The starting design was a nanobody (VHH) that sat with all three CDR loops against a patch of helices and loops on its target, a HEPN domain-containing protein from Eubacteriales.

Target sequence: MNFDQIYYASGQHKEHFLALVNTKKSNESGYYSAYYILTSSKEIWSLAKKHTQLEEIDFDKILGHGLVSSYKSLVLLAQHLFMASDCFDLDRALESWDQPSYSVALQAIKLRWSLSRDSSEDF

Starting nanobody: QVKLQESGGGLVQPGESLTLSCAVSVRVSSIKNLGWYRQAPGKQREMVASIRQSGSTDYLDSVKGRFTVSRDNTKNTVKLQMNSLKPEDTAIYYCNAIRVLGGEESEYWGQGTQVTVSS

Predicted starting complex, target first:
């Protein structure tokens, strides 16, 4: 998958995501989909940055902050895509997401699915 | 790699209570599903109780209302409170964890603790 050609919510989203992908050595699709969501807005990334050290993501610490429902639902989706947590509720998420948050969610799901396949399809 | 260590087993009389504890070598909040299985001599291993990340629980029908599974994120433990014990509950009890990291699932087992309810 070409990370320069996917949807980004902002230039900062792209910058932070690519920086994280280039400095983390994980190849697992659940890591990329979670990183994509966690960098998707300043509000989320400012809370998540100190809890995504090395190859660990501490979702309990991130979710312990006062996130508005739209961002909280995005972080819960990241947790689901990363560790198969049963805390994500799609109906609640769809009620809370505006168009940009919905687009981020869809792209994260695409990343999770596409990267779990043989990457030779990209060439 | 997740290591699981059970404790709290023993010999009790019918109607008594026991608390099993399982120490988990990683944050329990990073585990998709934690639970307890048991195996009696000559029988298949069966799920007794499980708890998911949300706090949602499932129980074997024959233990509902008598057994309670819980976890403690601070102490990194999962516990099984067993009340109103019956001879039929005699078994080796195993702690079980299903962990998913970045989409990759792994399953882990403890070495088991014996619970014996005298008849």
């Amino acid at each position: 998958m070409n990370f320069d050609q996917i949807y980004y919510a902002s230039g900062q989203h792209k910058e932070h995501f690519l920086a994280l992908v280039n400095t983390k050595k994980s190849n697992e699709s659940g890591y990329y989909s979670a990183y994509y969501i966690l960098t998707s807005s300043k509000e989320i990334w400012s809370l998540a940055k100190k809890h995504t050290q090395l190859e660990e993501i501490d979702f309990d610490k991130i979710l312990g902050h006062g996130l508005v429902s739209s961002y909280k639902s995005l972080v819960l989706l990241a947790q689901h895509l990363f560790m198969a947590s049963d805390c994500f509720d799609l109906d609640r998420a769809l009620e809370s997401w505006d168009q940009p948050s919905y687009s981020v969610a869809l792209q994260a799901i695409k990343l999770r699915w596409s990267l779990s396949r043989d990457s030779s399809e990209d060439f | 790699q997740v290591k699981l260590q059970e404790s709290g087993g023993g010999l009790v009389q019918p109607g008594e209570s026991l608390t099993l504890s399982c120490a988990v070598s990683v944050r329990v909040s990073s585990i998709k599903n934690l639970g307890w299985y048991r195996q009696a001599p000559g029988k298949q291993r069966e799920m007794v109780a499980s708890i998911r990340q949300s706090g949602s629980t499932d129980y074997l029908d024959s233990v509902k209302g008598r057994f309670t599974v819980s976890r403690d994120n601070t102490k990194n433990t999962v516990k099984l409170q067993m009340n109103s014990l019956k001879p039929e509950d005699t078994a080796i009890y195993y702690c079980n964890a299903i962990r998913v990291l970045g989409g990759e699932e792994s399953e882990y087992w403890g070495q088991g603790t014996q619970v014996t309810v005298s008849s």

All structures and effects on binding described here were computed, and none was tested experimentally. Residues are numbered sequentially along each chain, not by an antibody scheme.

In CDR1, Arg27 formed salt bridges with target Glu56 and Asp58, and Ser29 hydrogen-bonded to target Asp60, while Lys32 lay against target Ala84. In CDR2, Arg52, Gln53 and Ser54 gathered around the target loop from Ser85 to Cys87. In CDR3, Val100 and Leu101 covered target Phe82 to Ala84, Gly102 and Gly103 hydrogen-bonded to the target backbone, and Glu104 rested near target Glu28. This design was the first baseline.

Ser54Asp/Gly102Asn was predicted to impair binding severely. Binder Ser54 had hydrogen-bonded to target Asp86, and Gly102 to the backbone of target Gly30 and Phe82, but the mutant could not be placed reliably. Repulsion between aspartates or crowding at the former glycine could each have been responsible.

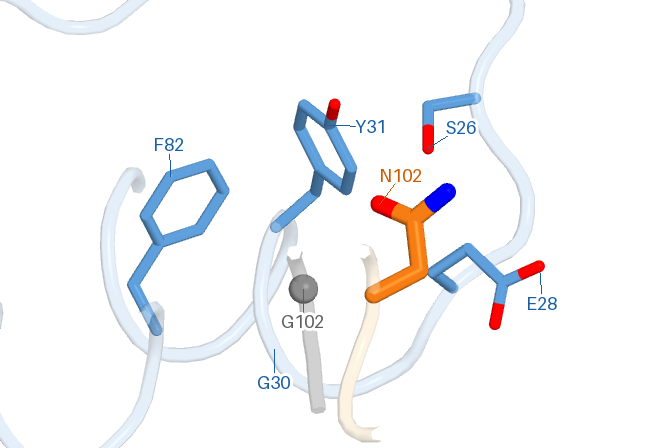
Gly102Asn overlaid on the baseline pose near target Gly30 and Phe82, with the old residue gray, the new one orange and target residues blue. Here and below, any dashes link polar atoms that lie close in one sampled model; a bond that most other predictions lack is treated as absent in the text.

For Ser30Asp/Gly103Asp, the prediction was also much weaker binding, with no dependable pose. Binder Ser30 had only grazed target Met83, whereas Gly103 had bonded backbone to backbone with target Phe82. This made the glycine the likelier source of the loss, although the pair did not separate the effects.

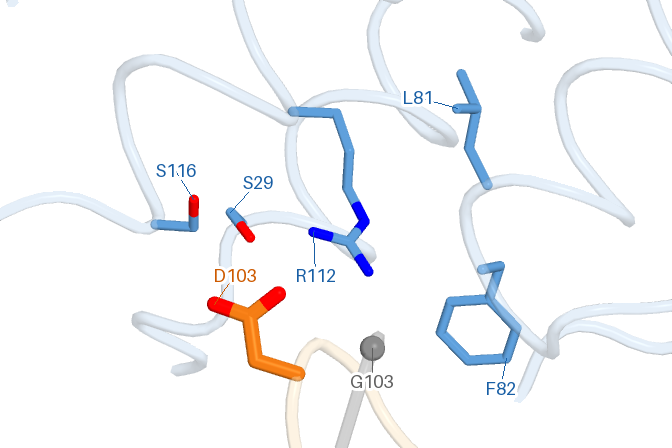
Gly103Asp overlaid on the baseline pose near target Leu81, Phe82 and Arg112.

The Ser29Arg/Ser56Tyr design was predicted to impair binding. Binder Arg29 replaced the hydrogen bond to target Asp60 with a salt bridge, while Tyr56 found no lasting contact. Elsewhere, binder Gly103 gained a hydrogen bond to target Arg112, but Arg27 lost its salt bridge to target Glu56 and its packing on Asp58, and binder Gln53 lost its backbone hydrogen bond to target Asp86. The losses may have outweighed the gains.

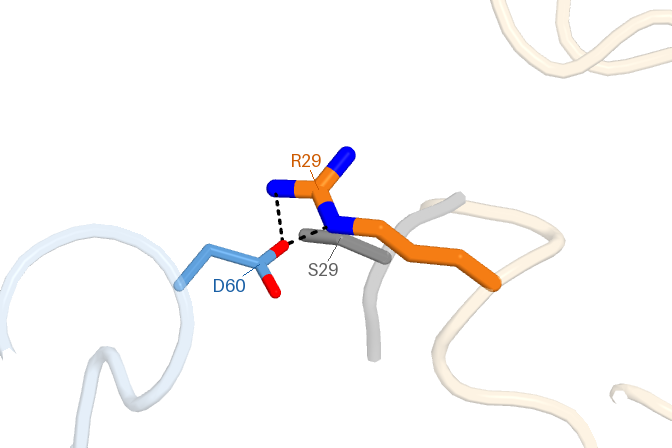
Ser29Arg beside target Asp60.

Combining Lys32Ala/Gly102Val was predicted to impair binding greatly, and no credible complex emerged. Alanine would offer target Ala84 less surface than lysine had, and a branched valine could obstruct the close backbone approach to target Gly30 and Phe82.

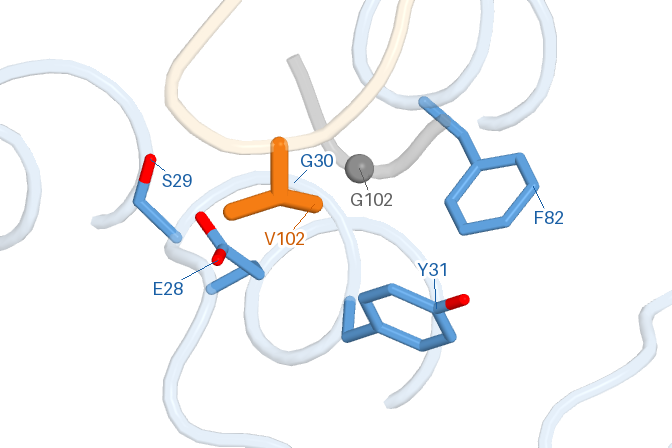
Gly102Val superimposed on the baseline pose near target Gly30, Tyr31 and Phe82.

A large predicted impairment followed Lys32Tyr/Val100Lys, whose placement remained uncertain. Both original residues had touched target Ala84, and the valine had also covered target Met83. A charge on this nonpolar patch, or a bulky ring beside it, may have fitted poorly.

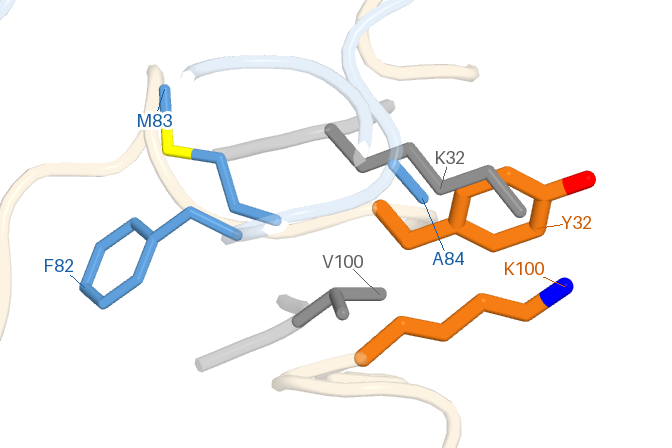
Lys32Tyr/Val100Lys with target Phe82, Met83 and Ala84.

Gln53Arg/Ser54Gly was predicted to weaken binding sharply. In the baseline, the glutamine had lain against target Ser85 and Cys87, and both binder residues had hydrogen-bonded to target Asp86. The mutant had no trustworthy pose, so loss of the serine hydroxyl and a poor fit for the longer arginine both remained possible causes.

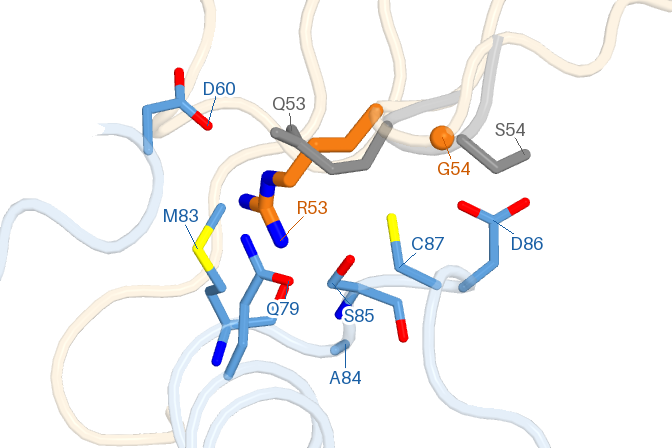
Gln53Arg/Ser54Gly overlaid on the baseline pose near target Ser85, Asp86 and Cys87.

Asn33Ser/Gln53Tyr was predicted to improve binding and became the baseline. Binder Tyr53 gave up the backbone hydrogen bond to target Asp86 but kept the packing on Ser85 and Cys87, extended it to Gln79 and Met83, and hydrogen-bonded to target Asp60 and Gln79. Binder position 33 had no consistent contact before or after. The contacts therefore pointed toward the tyrosine, although a contribution from Ser33 could not be excluded.

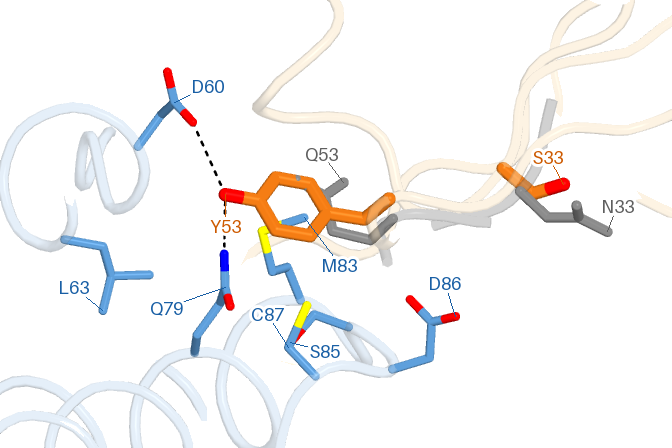
Asn33Ser/Gln53Tyr with target Asp60, Gln79, Met83, Ser85 and Cys87.

On its own, Tyr53Phe was predicted to impair binding. The ring kept the same packing partners, but without the hydroxyl it lost the hydrogen bonds to target Asp60 and Gln79. An aromatic ring here apparently benefited from satisfying those polar neighbors, and the baseline kept its tyrosine.

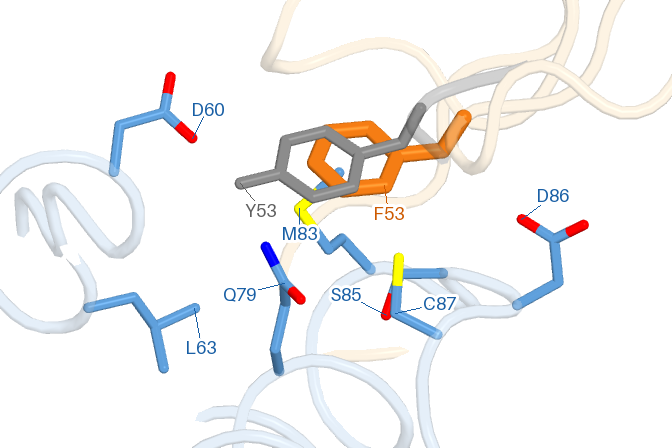
Tyr53Phe among target Asp60, Gln79, Met83 and Cys87.

With Ser29Leu/Tyr53Ile, binding was predicted to improve, and both mutations were carried forward. Binder Leu29 packed against target Asp60, which Ser29 had by then only brushed. Ile53 lost the tyrosine's hydrogen bonds but still lay against target Met83, Ser85 and Cys87. Binder Arg27 exchanged its salt bridge with target Glu56 for one with Asp60, also nearing the like-charged target Lys61. Hydrogen bonds from position 53 were thus dispensable in this combination, perhaps because aliphatic packing and the rearranged CDR1 contacts compensated.

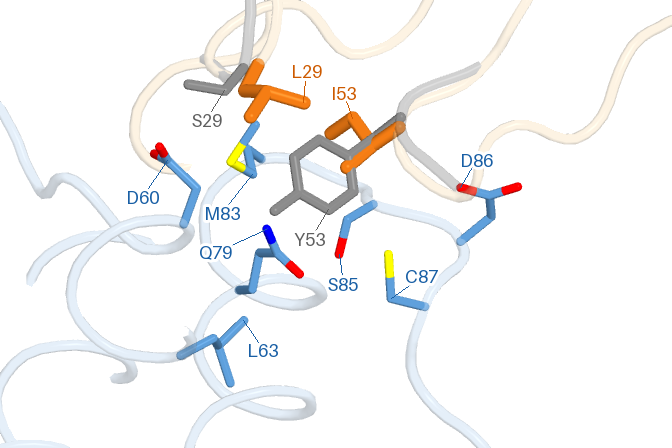
Ser29Leu/Tyr53Ile with target Asp60, Met83, Ser85 and Cys87.

The single mutation Gly103Glu was predicted to impair binding severely. The glycine had bonded to the backbone of target Phe82, and its replacement left no reliable docking arrangement. As with the earlier aspartate, an acidic side chain may have lacked room, distorted the loop or been repelled by target Glu28.

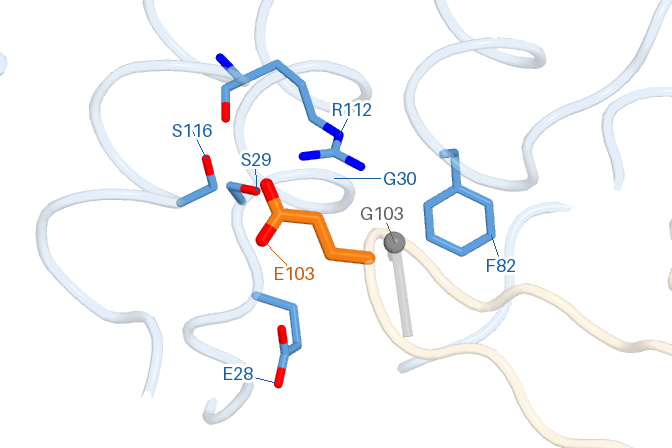
Gly103Glu superimposed on the baseline pose near target Glu28, Phe82 and Arg112.

Leu29Tyr/Gly102Arg brought a large predicted loss of binding and could not be positioned with confidence. The tyrosine may have disturbed packing on target Asp60. However, designs with asparagine, valine and arginine at binder position 102 had all fared badly, suggesting that the approach to target Gly30 and Phe82 left little space for a side chain.

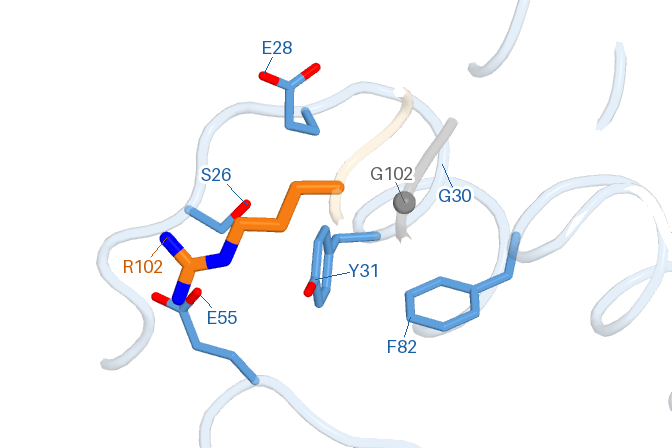
Gly102Arg overlaid on the baseline pose near target Gly30, Tyr31 and Phe82.

The charge reversal Glu104Lys was predicted to improve binding and joined the baseline. Like the glutamate, the lysine rested against target Glu28, but it no longer put a negative charge beside that carboxylate. No salt bridge appeared, so relief of repulsion was the simplest explanation.

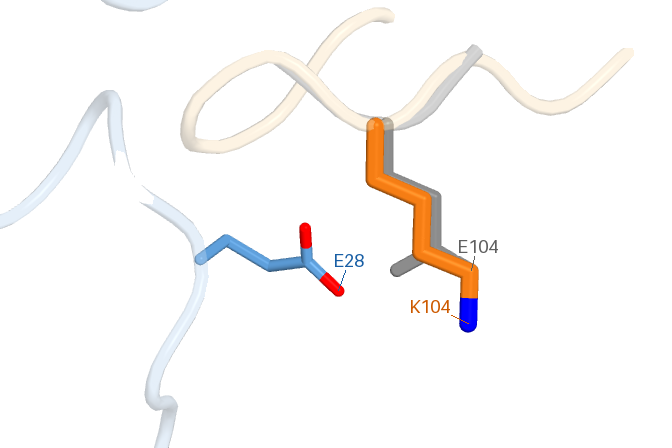
Glu104Lys beside target Glu28.

Ser54His/Val100Arg was predicted to impair binding greatly, leaving no well-defined pose. Histidine may have been too large to reproduce the serine's hydrogen bonding with target Asp86. Arginine, like lysine before it, would have put a charge where valine had covered target Met83 and Ala84.

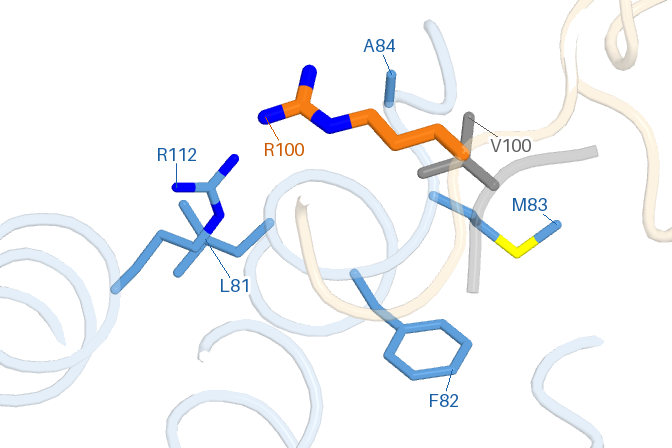
Val100Arg with target Phe82, Met83, Ala84 and Arg112.

Predicted binding was essentially unchanged by Ser30Ala/Leu101Ile, and the baseline was retained. Binder Ala30 grazed target Met83 as serine had, while Ile101 stayed against target Phe82 and also reached Tyr31. These conservative mutations seemed to preserve the packing, with no evident benefit from the added contact.

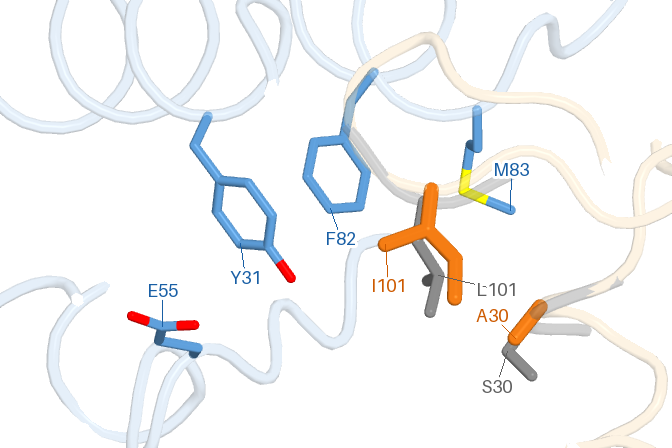
Ser30Ala/Leu101Ile with target Tyr31, Phe82 and Met83.

Ser54Asp/Leu101Tyr was predicted to impair binding strongly. Binder Asp54 lost the serine's hydrogen bonds and scarcely reached target Asp86, consistent with repulsion between carboxylates. Tyr101 stayed on target Phe82 and hydrogen-bonded to target Glu56, and binder Gly103 gained a bond to target Arg112. In CDR1, Arg27 was no longer close to target Lys61 but lost its salt bridge to Asp58, and binder Leu29 lost its packing on target Asp60. Either mutation could have driven the decline.

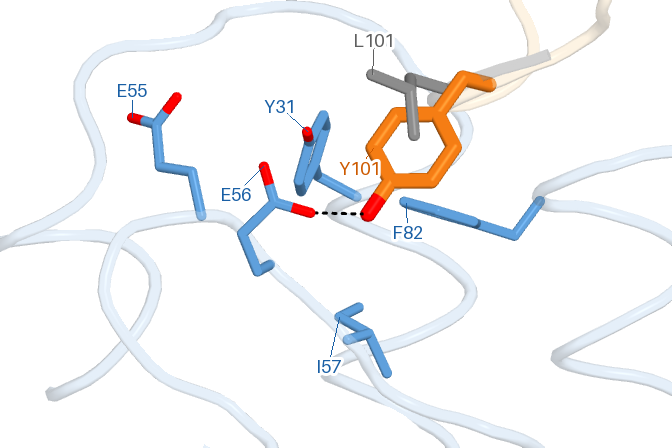
Leu101Tyr with target Tyr31, Glu56 and Phe82.

Arg52Tyr was predicted to leave binding about the same and was not adopted. In the baseline, the arginine had packed against target Asp86 and formed a salt bridge with it, whereas the tyrosine made only glancing contact. A new backbone hydrogen bond from binder Ile53 to the same aspartate may have offset the loss.

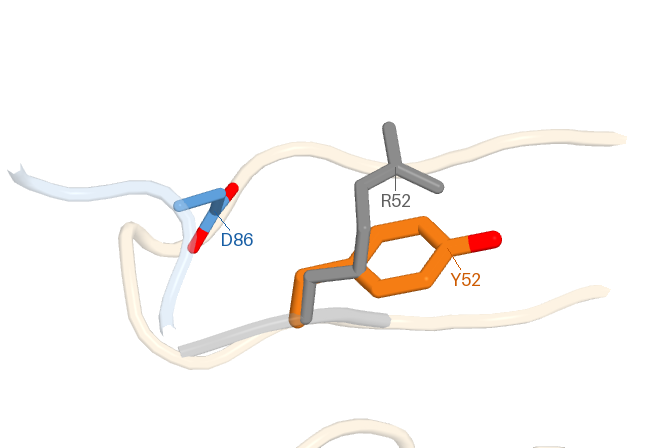
Arg52Tyr beside target Asp86.

The best design overall carried Ser29Leu/Asn33Ser/Gln53Ile/Glu104Lys. It was predicted to bind far better than the starting nanobody, and its interface was modeled with confidence.

Final nanobody: QVKLQESGGGLVQPGESLTLSCAVSVRVLSIKSLGWYRQAPGKQREMVASIRISGSTDYLDSVKGRFTVSRDNTKNTVKLQMNSLKPEDTAIYYCNAIRVLGGKESEYWGQGTQVTVSS

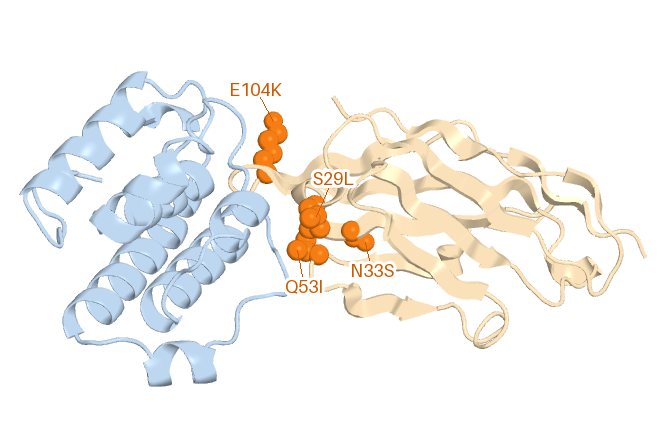
The final complex, with the target pale blue, the binder pale orange and side chains that differ from the start shown as orange spheres.

For this target, the predictions favored a CDR3 with Gly102 and Gly103 against the backbone around target Phe82, preceded by nonpolar Val100 and leucine or isoleucine at 101. Lysine was preferred to glutamate at binder position 104, beside target Glu28. In CDR2 they favored a small hydrogen-bonding Ser54 at target Asp86 and a side chain at 53 that packed across target Met83, Ser85 and Cys87, the best being isoleucine when paired with binder Leu29. Binder Arg27 supplied a positive charge for target Asp58 and Asp60, while positions 30 and 52 allowed some variation.

The predictions disfavored replacing either CDR3 glycine, putting a positive charge at binder position 100 or giving up Ser54. Of these, only position 103 was tested alone, so the other cautions rested on recurring losses in paired mutations.